Interviewer: Which surface of the target does the binder cover?

Designer: A patch of beta strands, edged by loops and a little helix, on a Cupin 2 conserved barrel domain-containing protein from unclassified Betaproteobacteria. All structures and outcomes here are computed predictions, not measurements.

Interviewer: The target sequence is: MGSGLQIIRREQSARSRQHRGIFSQVIYERDGLEILHTEMESGSVFDSQEFGDFSAAHYVIEGTPVFRQLHERADLMPGDSIVFLDQNAYTISNGAPDRSVFLSVLFKPCAAQLESNQLATKETLA

The starting binder, a nanobody, is: DVQLQESGGGLVQAGGSLRLSCAASGSIDSFDFTGWWRQAPGKEREFVARIVDRDDTVLADSVKGRFTISIDSAENTLALQMNRLKPEDTAVYYCFAVDARLYWGQGTQVTVSS

Predicted structure:
Amino acid sequence: MGSGLQIIRREQSARSRQHRGIFSQVIYERDGLEILHTEMESGSVFDSQEFGDFSAAHYVIEGTPVFRQLHERADLMPGDSIVFLDQNAYTISNGAPDRSVFLSVLFKPCAAQLESNQLATKETLA
Amino acid sequence: DVQLQESGGGLVQAGGSLRLSCAASGSIDSFDFTGWWRQAPGKEREFVARIVDRDDTVLADSVKGRFTISIDSAENTLALQMNRLKPEDTAVYYCFAVDARLYWGQGTQVTVSS
Repeated sequence: MGSGLQIIRREQSARSRQHRGIFSQVIYERDGLEILHTEMESGSVFDSQEFGDFSAAHYVIEGTPVFRQLHERADLMPGDSIVFLDQNAYTISNGAPDRSVFLSVLFKPCAAQLESNQLATKETLA
Repeated sequence: DVQLQESGGGLVQAGGSLRLSCAASGSIDSFDFTGWWRQAPGKEREFVARIVDRDDTVLADSVKGRFTISIDSAENTLALQMNRLKPEDTAVYYCFAVDARLYWGQGTQVTVSS
């Protein structure tokens, strides 16, 4: 009888995306939850609005990506995390010479939680 | 909203030069960074150059030593000086700017004949 574990090797591209110097490998996708390993080349930019409405958490593995929502700017380093609980647009940019690598969890909160998250975001960023 | 407009493209002989400009409707100095990508026919969009704070530049290896990126704050423009042009530099060149959003221009065609 086999184990219930699944191994997703970095070299094996079960599902991957490539878009303007951004390479993402889907690690897990089920029921509105997506876990991605993403590499961003120097000069590439991720604009969340191009990919739909979602909440997200990102954990930086390598590089110094910049995360931006409205007037808020966060310069992250390896080991740092950032969370966007609402579905408002944000960008991730790599202005450094070296690549940036991060893990992402994308998800959709329920309607009631989304409303609460969006109100909190407006109060924080205003 | 931010609008970006490229100019300066055209047809040029190999070995020649062109200077592209990108005008921004808002202050070009207010972005996290600005730069250029290009797209040759049948190929994916390729990074060319970016600039931060007027003096922190990165250029793609394929254009290093030939292209220079700069900001003219007085004219509120981003520029790409392209020297020693090669046929493989033929592409549509897009300026871009980044803050909380990614903004693109509509592109300007550069064609380098041999």

Numbering runs sequentially along each chain, with no antibody scheme, and mutations are always in the binder. Does R101N, in CDR3, make a better binder?

Designer: No, it is predicted to be poorer. Asparagine shortens the side chain and removes a positive charge, but neither version docks reliably, so contacts cannot explain the result. The starting sequence remains the working design.

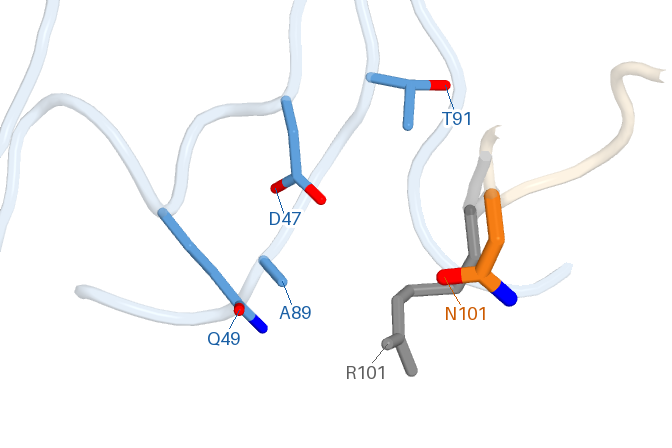
R101N near target D47, Q49, A89 and T91, with the old side chain gray, the new one orange and target residues blue. These views use one predicted model apiece and draw its polar contacts as dashes; the text goes by what most predictions agree on, which may be fewer bonds.

Interviewer: Does D55G+V58A, in CDR2, improve recognition of the target?

Designer: Yes, predicted recognition improves greatly, and this becomes the working design. The binder now takes a definite position, although its G55 makes no lasting contact and its A58 only grazes target S42. Losing a charge and some bulk may help the loop settle, but neither mutation can be credited alone.

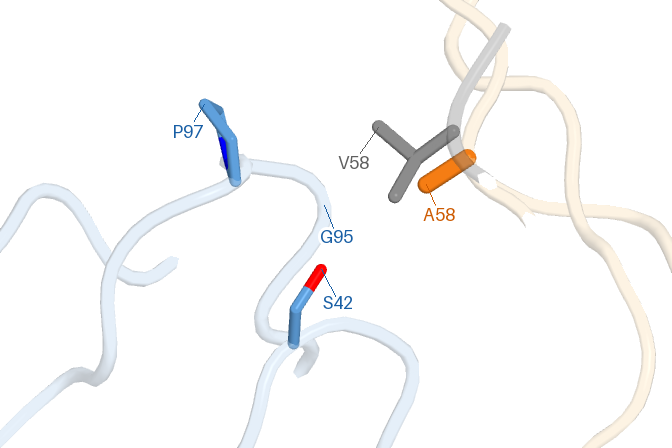
V58A near target S42, G95 and P97.

Interviewer: Is D32M, in CDR1, expected to enhance or reduce affinity?

Designer: It is expected to reduce it sharply. Binder D32 forms salt bridges with target R68 and R73 and rests against the latter. Methionine cannot offset those positive charges, which probably explains why the variant has no reliable placement.

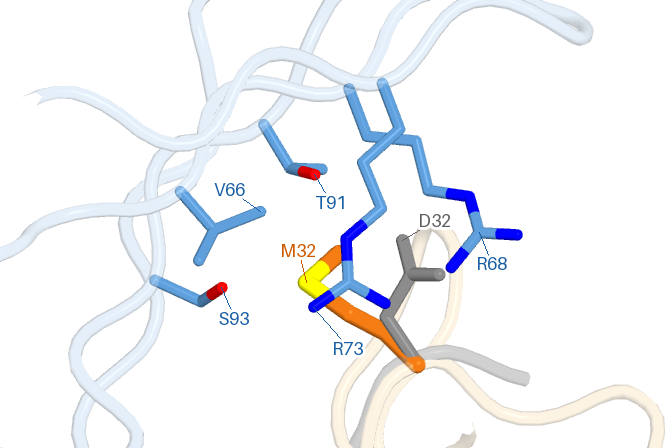
D32M near target V66, R68, R73, T91 and S93.

Interviewer: Is S30D+L102F predicted to strengthen or weaken binding?

Designer: It is predicted to weaken it greatly. Binder S30, in CDR1, only brushes target R68, while L102, in CDR3, lies against target V45 and D47 and has a backbone hydrogen bond to D47. Docking becomes uncertain in the variant. The phenyl ring may fit badly, though the added charge could also matter.

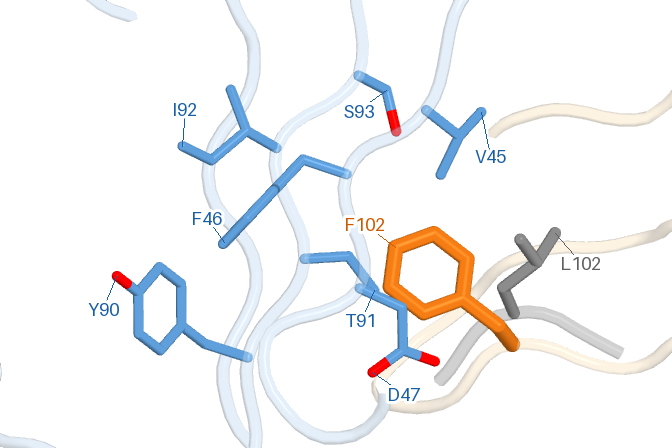
L102F laid onto the earlier design's pose, near target V45, F46, D47 and T91.

Interviewer: Is the R50K version a better binder than the working design?

Designer: No, it is modelled as far poorer. Binder R50, in CDR2, touches target G95 and hydrogen-bonds to the backbone of G95 and A96. Lysine keeps the charge but yields no dependable complex, suggesting that positive charge alone does not satisfy this position.

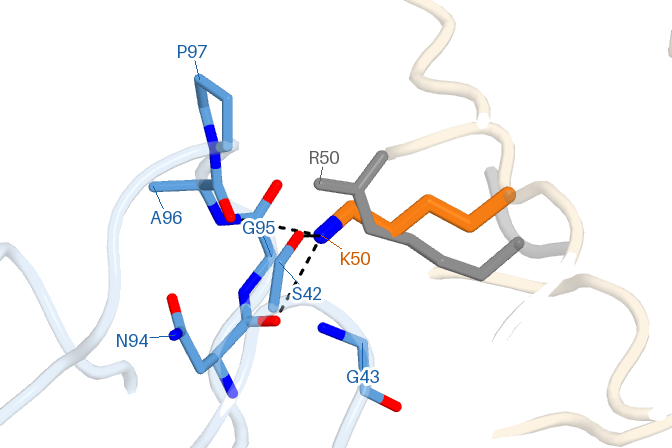
R50K near target N94, G95, A96 and P97.

Interviewer: Does S30E improve recognition?

Designer: No, predicted recognition is about the same, so serine stays. Its faint contact with target R68 gives way to no steady contact. Tolerance of an acid here points toward L102F as the trouble in the earlier pair, although glutamate is not aspartate.

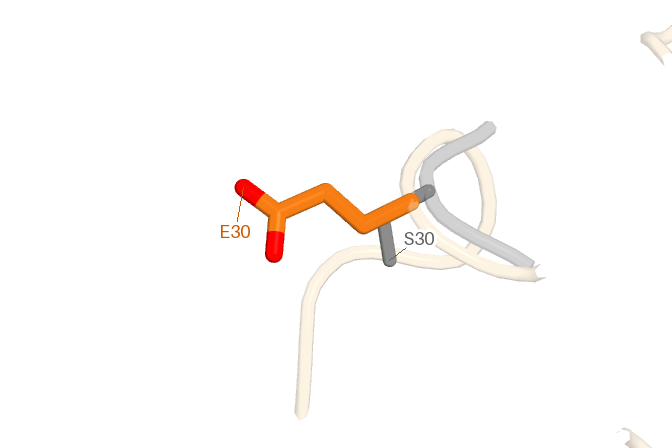
S30E, with no target residue close enough to be drawn.

Interviewer: Should A100S, in CDR3, raise or lower affinity?

Designer: Expected affinity falls a long way. Binder A100 nestles against target Q69 and L70. Serine keeps both and also reaches target R68, but binder D53 loses its salt bridge to target R73, and binder V98 leaves target T91. The hydroxyl may shift the binder enough to disturb those contacts.

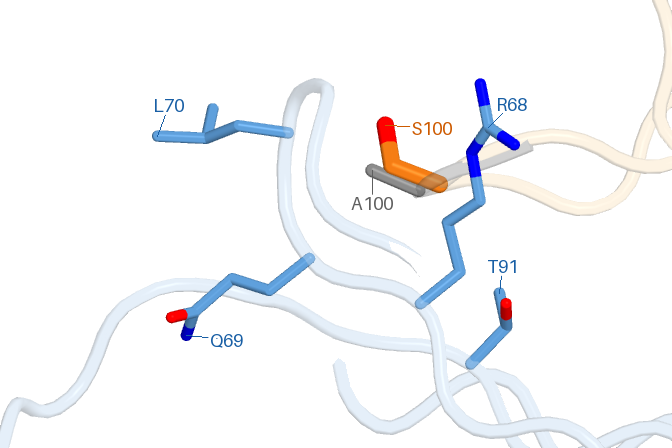
A100S near target R68, Q69, L70 and T91.

Interviewer: Does F33I+A100V strengthen or weaken binding?

Designer: Predicted binding is much weaker. Binder F33, in CDR1, covers target G43, V45, S93 and G95, while binder A100 meets target Q69 and L70. With both replaced, no convincing arrangement emerges. Both new side chains branch close to the backbone and may fit awkwardly, but their effects cannot be separated.

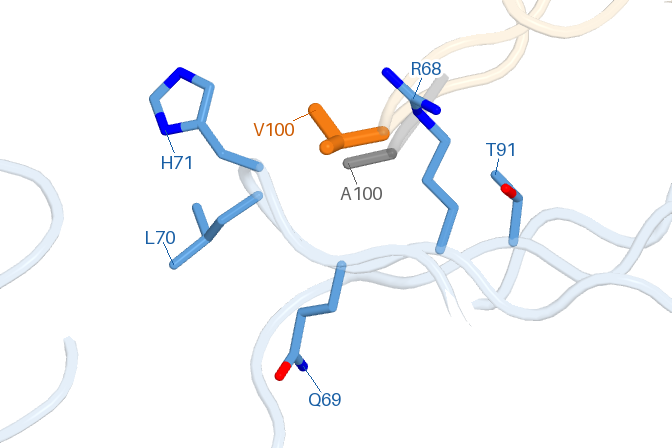
A100V near target R68, Q69, L70, H71 and T91.

Interviewer: Does D32R+R50I give a better binder?

Designer: No, a far poorer one is predicted. The bridges to target R68 and R73 and the bonds to target G95 and A96 give way to an uncertain placement. An arginine facing two others plausibly causes repulsion, though isoleucine may contribute to the loss.

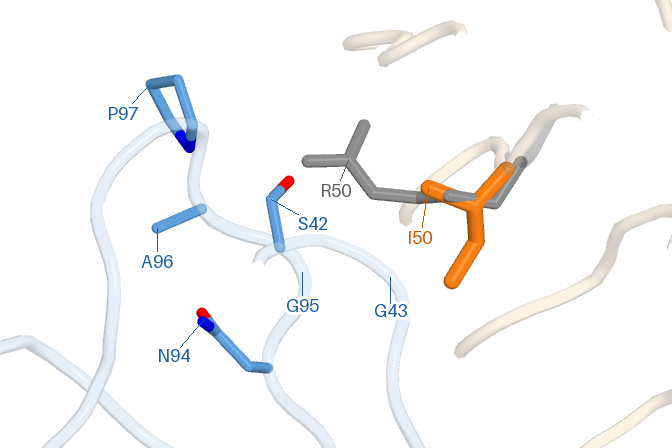
R50I laid onto the earlier design's pose, near target N94, G95, A96 and P97.

Interviewer: Does T34V+R50S confer improved recognition?

Designer: Yes, modelled recognition improves greatly, and both mutations join the working design. Binder position 34, in CDR1, has no steady target contact before or after, and S50 gives up arginine's bonds to target G95 and A96 without replacing them. Those bonds are therefore dispensable here, and contacts do not explain the gain. The pair might improve the binder's own packing.

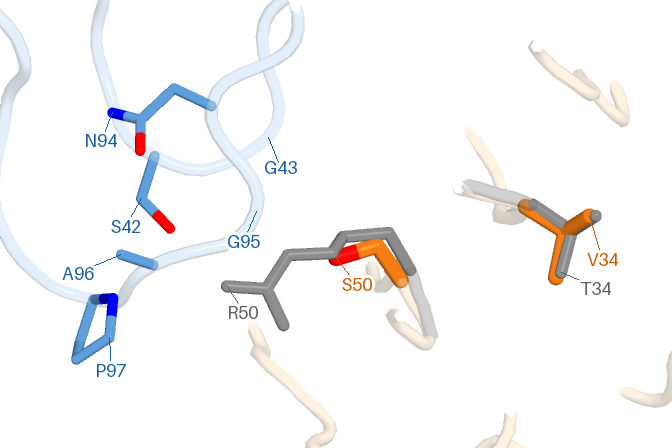
T34V+R50S near target S42, G43, G95 and A96.

Interviewer: Is F33I+L102A expected to enhance or reduce affinity?

Designer: A large reduction is expected. Binder F33 now spans target G43, V45, S93, N94 and G95, whereas isoleucine just skims S93 and G95. Binder A102 retains leucine's contacts with target V45 and D47, including the backbone bond, but offers less hydrophobic surface. Either isoleucine's shape or alanine's smallness could be responsible.

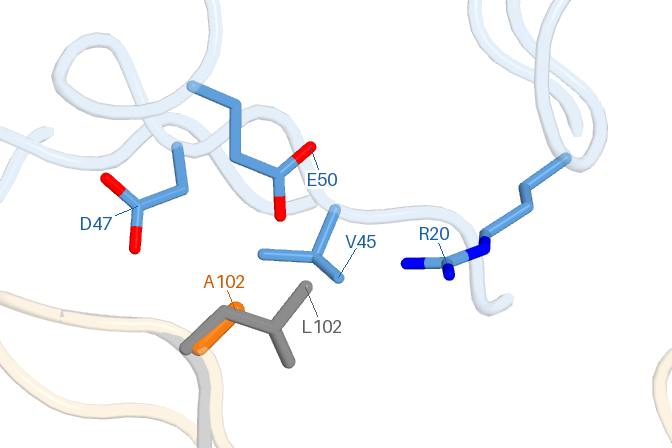
L102A near target R20, V45, D47 and E50.

Interviewer: Would D32T+F96Y strengthen or weaken binding?

Designer: It is predicted to weaken it greatly. Binder T32 touches target V66 and hydrogen-bonds to R68, but both salt bridges are gone. In CDR3, F96 lightly touches target G43 and V45, while tyrosine bonds to the G43 backbone. Binder R45 also loses contact with target R20. The new hydrogen bonds apparently cannot repay these losses.

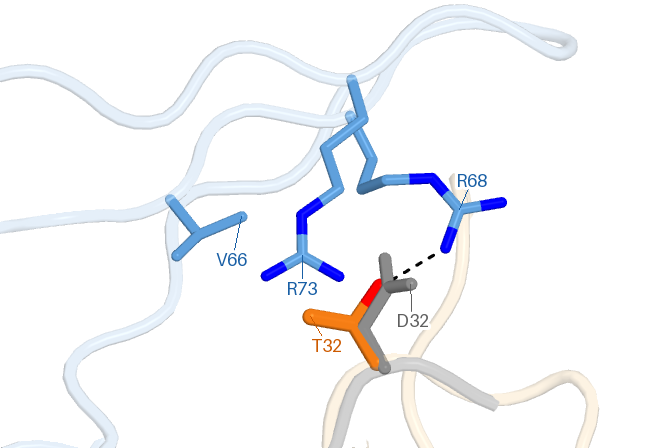
D32T near target V66, R68 and R73.

Interviewer: Is the D99E version a better binder?

Designer: No, it is predicted to be poorer. This CDR3 residue hydrogen-bonds through its backbone to target T91 with either side chain, so the contacts leave the cost of the longer acid unexplained.

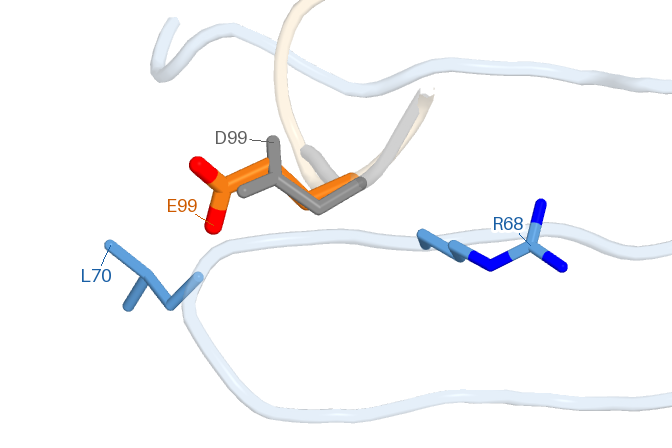
D99E near target R68 and L70.

Interviewer: Does D32R alone improve recognition?

Designer: No, computed recognition worsens sharply. The bridges to target R68 and R73 disappear, and a positive charge now sits close to R73. Together with the methionine and threonine variants, this suggests the position needs a negative charge.

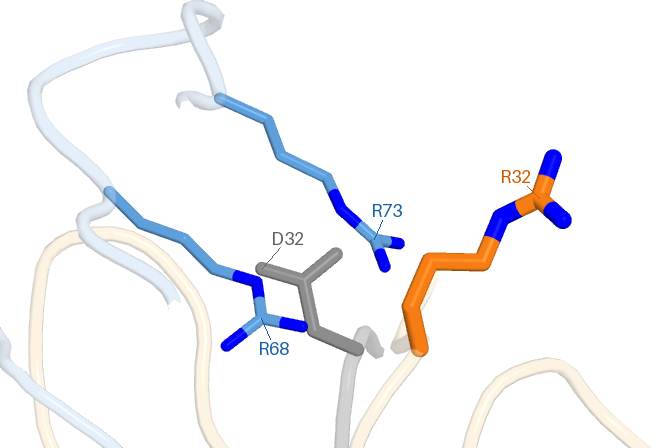
D32R near target R68 and R73.

Interviewer: Is F96I+L102W likely to enhance or reduce affinity?

Designer: It is expected to reduce it severely. Binder F96 brushes target G43 and V45, and binder L102 sits against target V45 and D47, but the variant cannot be placed confidently. Tryptophan may crowd that strand, as phenylalanine might, although neither is tested alone.

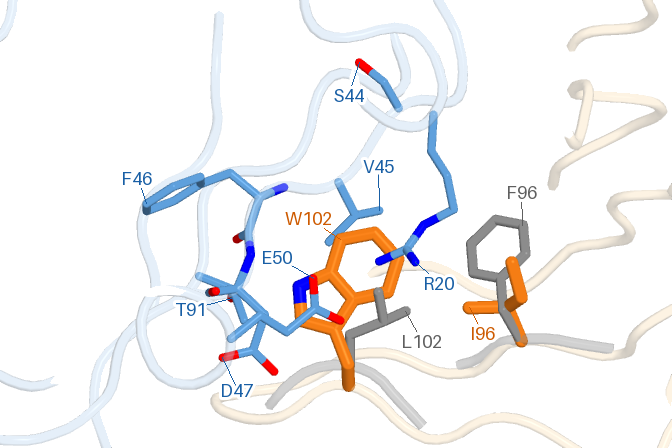
F96I+L102W laid onto the earlier design's pose, near target R20, S44, V45 and D47.

Interviewer: Is F33M predicted to strengthen or weaken binding?

Designer: It is predicted to strengthen it, and the mutation is kept. Methionine contacts only target G43, where the ring also covers V45, S93, N94 and G95. Contact area therefore does not explain the gain. A flexible, unbranched chain may let the surrounding interface settle better.

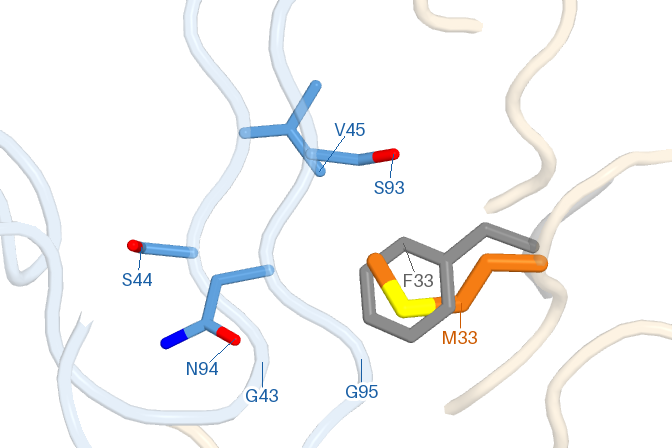
F33M near target G43, S44, V45, S93, N94 and G95.

Interviewer: Which design comes out best overall?

Designer: The one carrying F33M+T34V+R50S+D55G+V58A. It is predicted to bind far better than the start, with a confidently modelled interface.

Its sequence is: DVQLQESGGGLVQAGGSLRLSCAASGSIDSFDMVGWWRQAPGKEREFVASIVDRGDTALADSVKGRFTISIDSAENTLALQMNRLKPEDTAVYYCFAVDARLYWGQGTQVTVSS

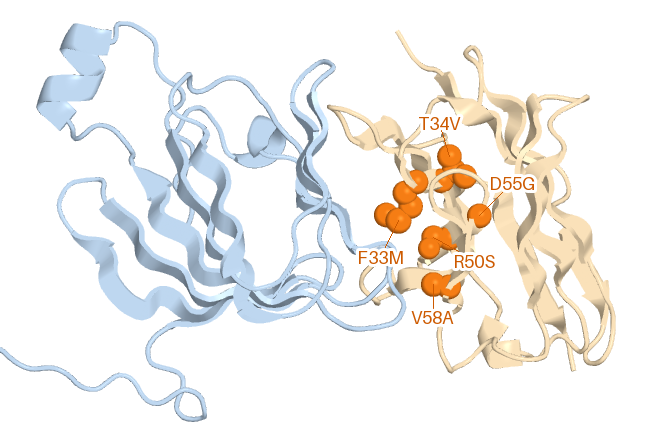
The whole final complex, with the target pale blue, the binder pale orange and side chains that differ from the start as orange spheres.

Interviewer: What does this target want from a binder?

Designer: The predictions favor acids facing its arginines, with binder D32 bridging target R68 and R73 and binder D53 also pairing with R73. They favor modestly sized nonpolar side chains in CDR3: V98 on target V45 and T91, A100 on target Q69 and L70, and L102 on target V45 and D47. Hydrogen bonds join binder D99 to target T91 and binder R101 to target Q49.

The framework also takes part, though these positions are not varied: binder W37, R45 and W104 meet target R20, and binder W37 and F47 cover the region around target G43.

Elsewhere on the binder, the predictions favor methionine at 33, valine at 34 together with serine at 50, and small residues at 55 and 58 as a pair. They disfavor a neutral or positive residue at 32, lysine at 50, glutamate at 99 and serine at 100. Isoleucine at 33 and aromatics at 102 also look worth avoiding, though that evidence comes only from paired mutations.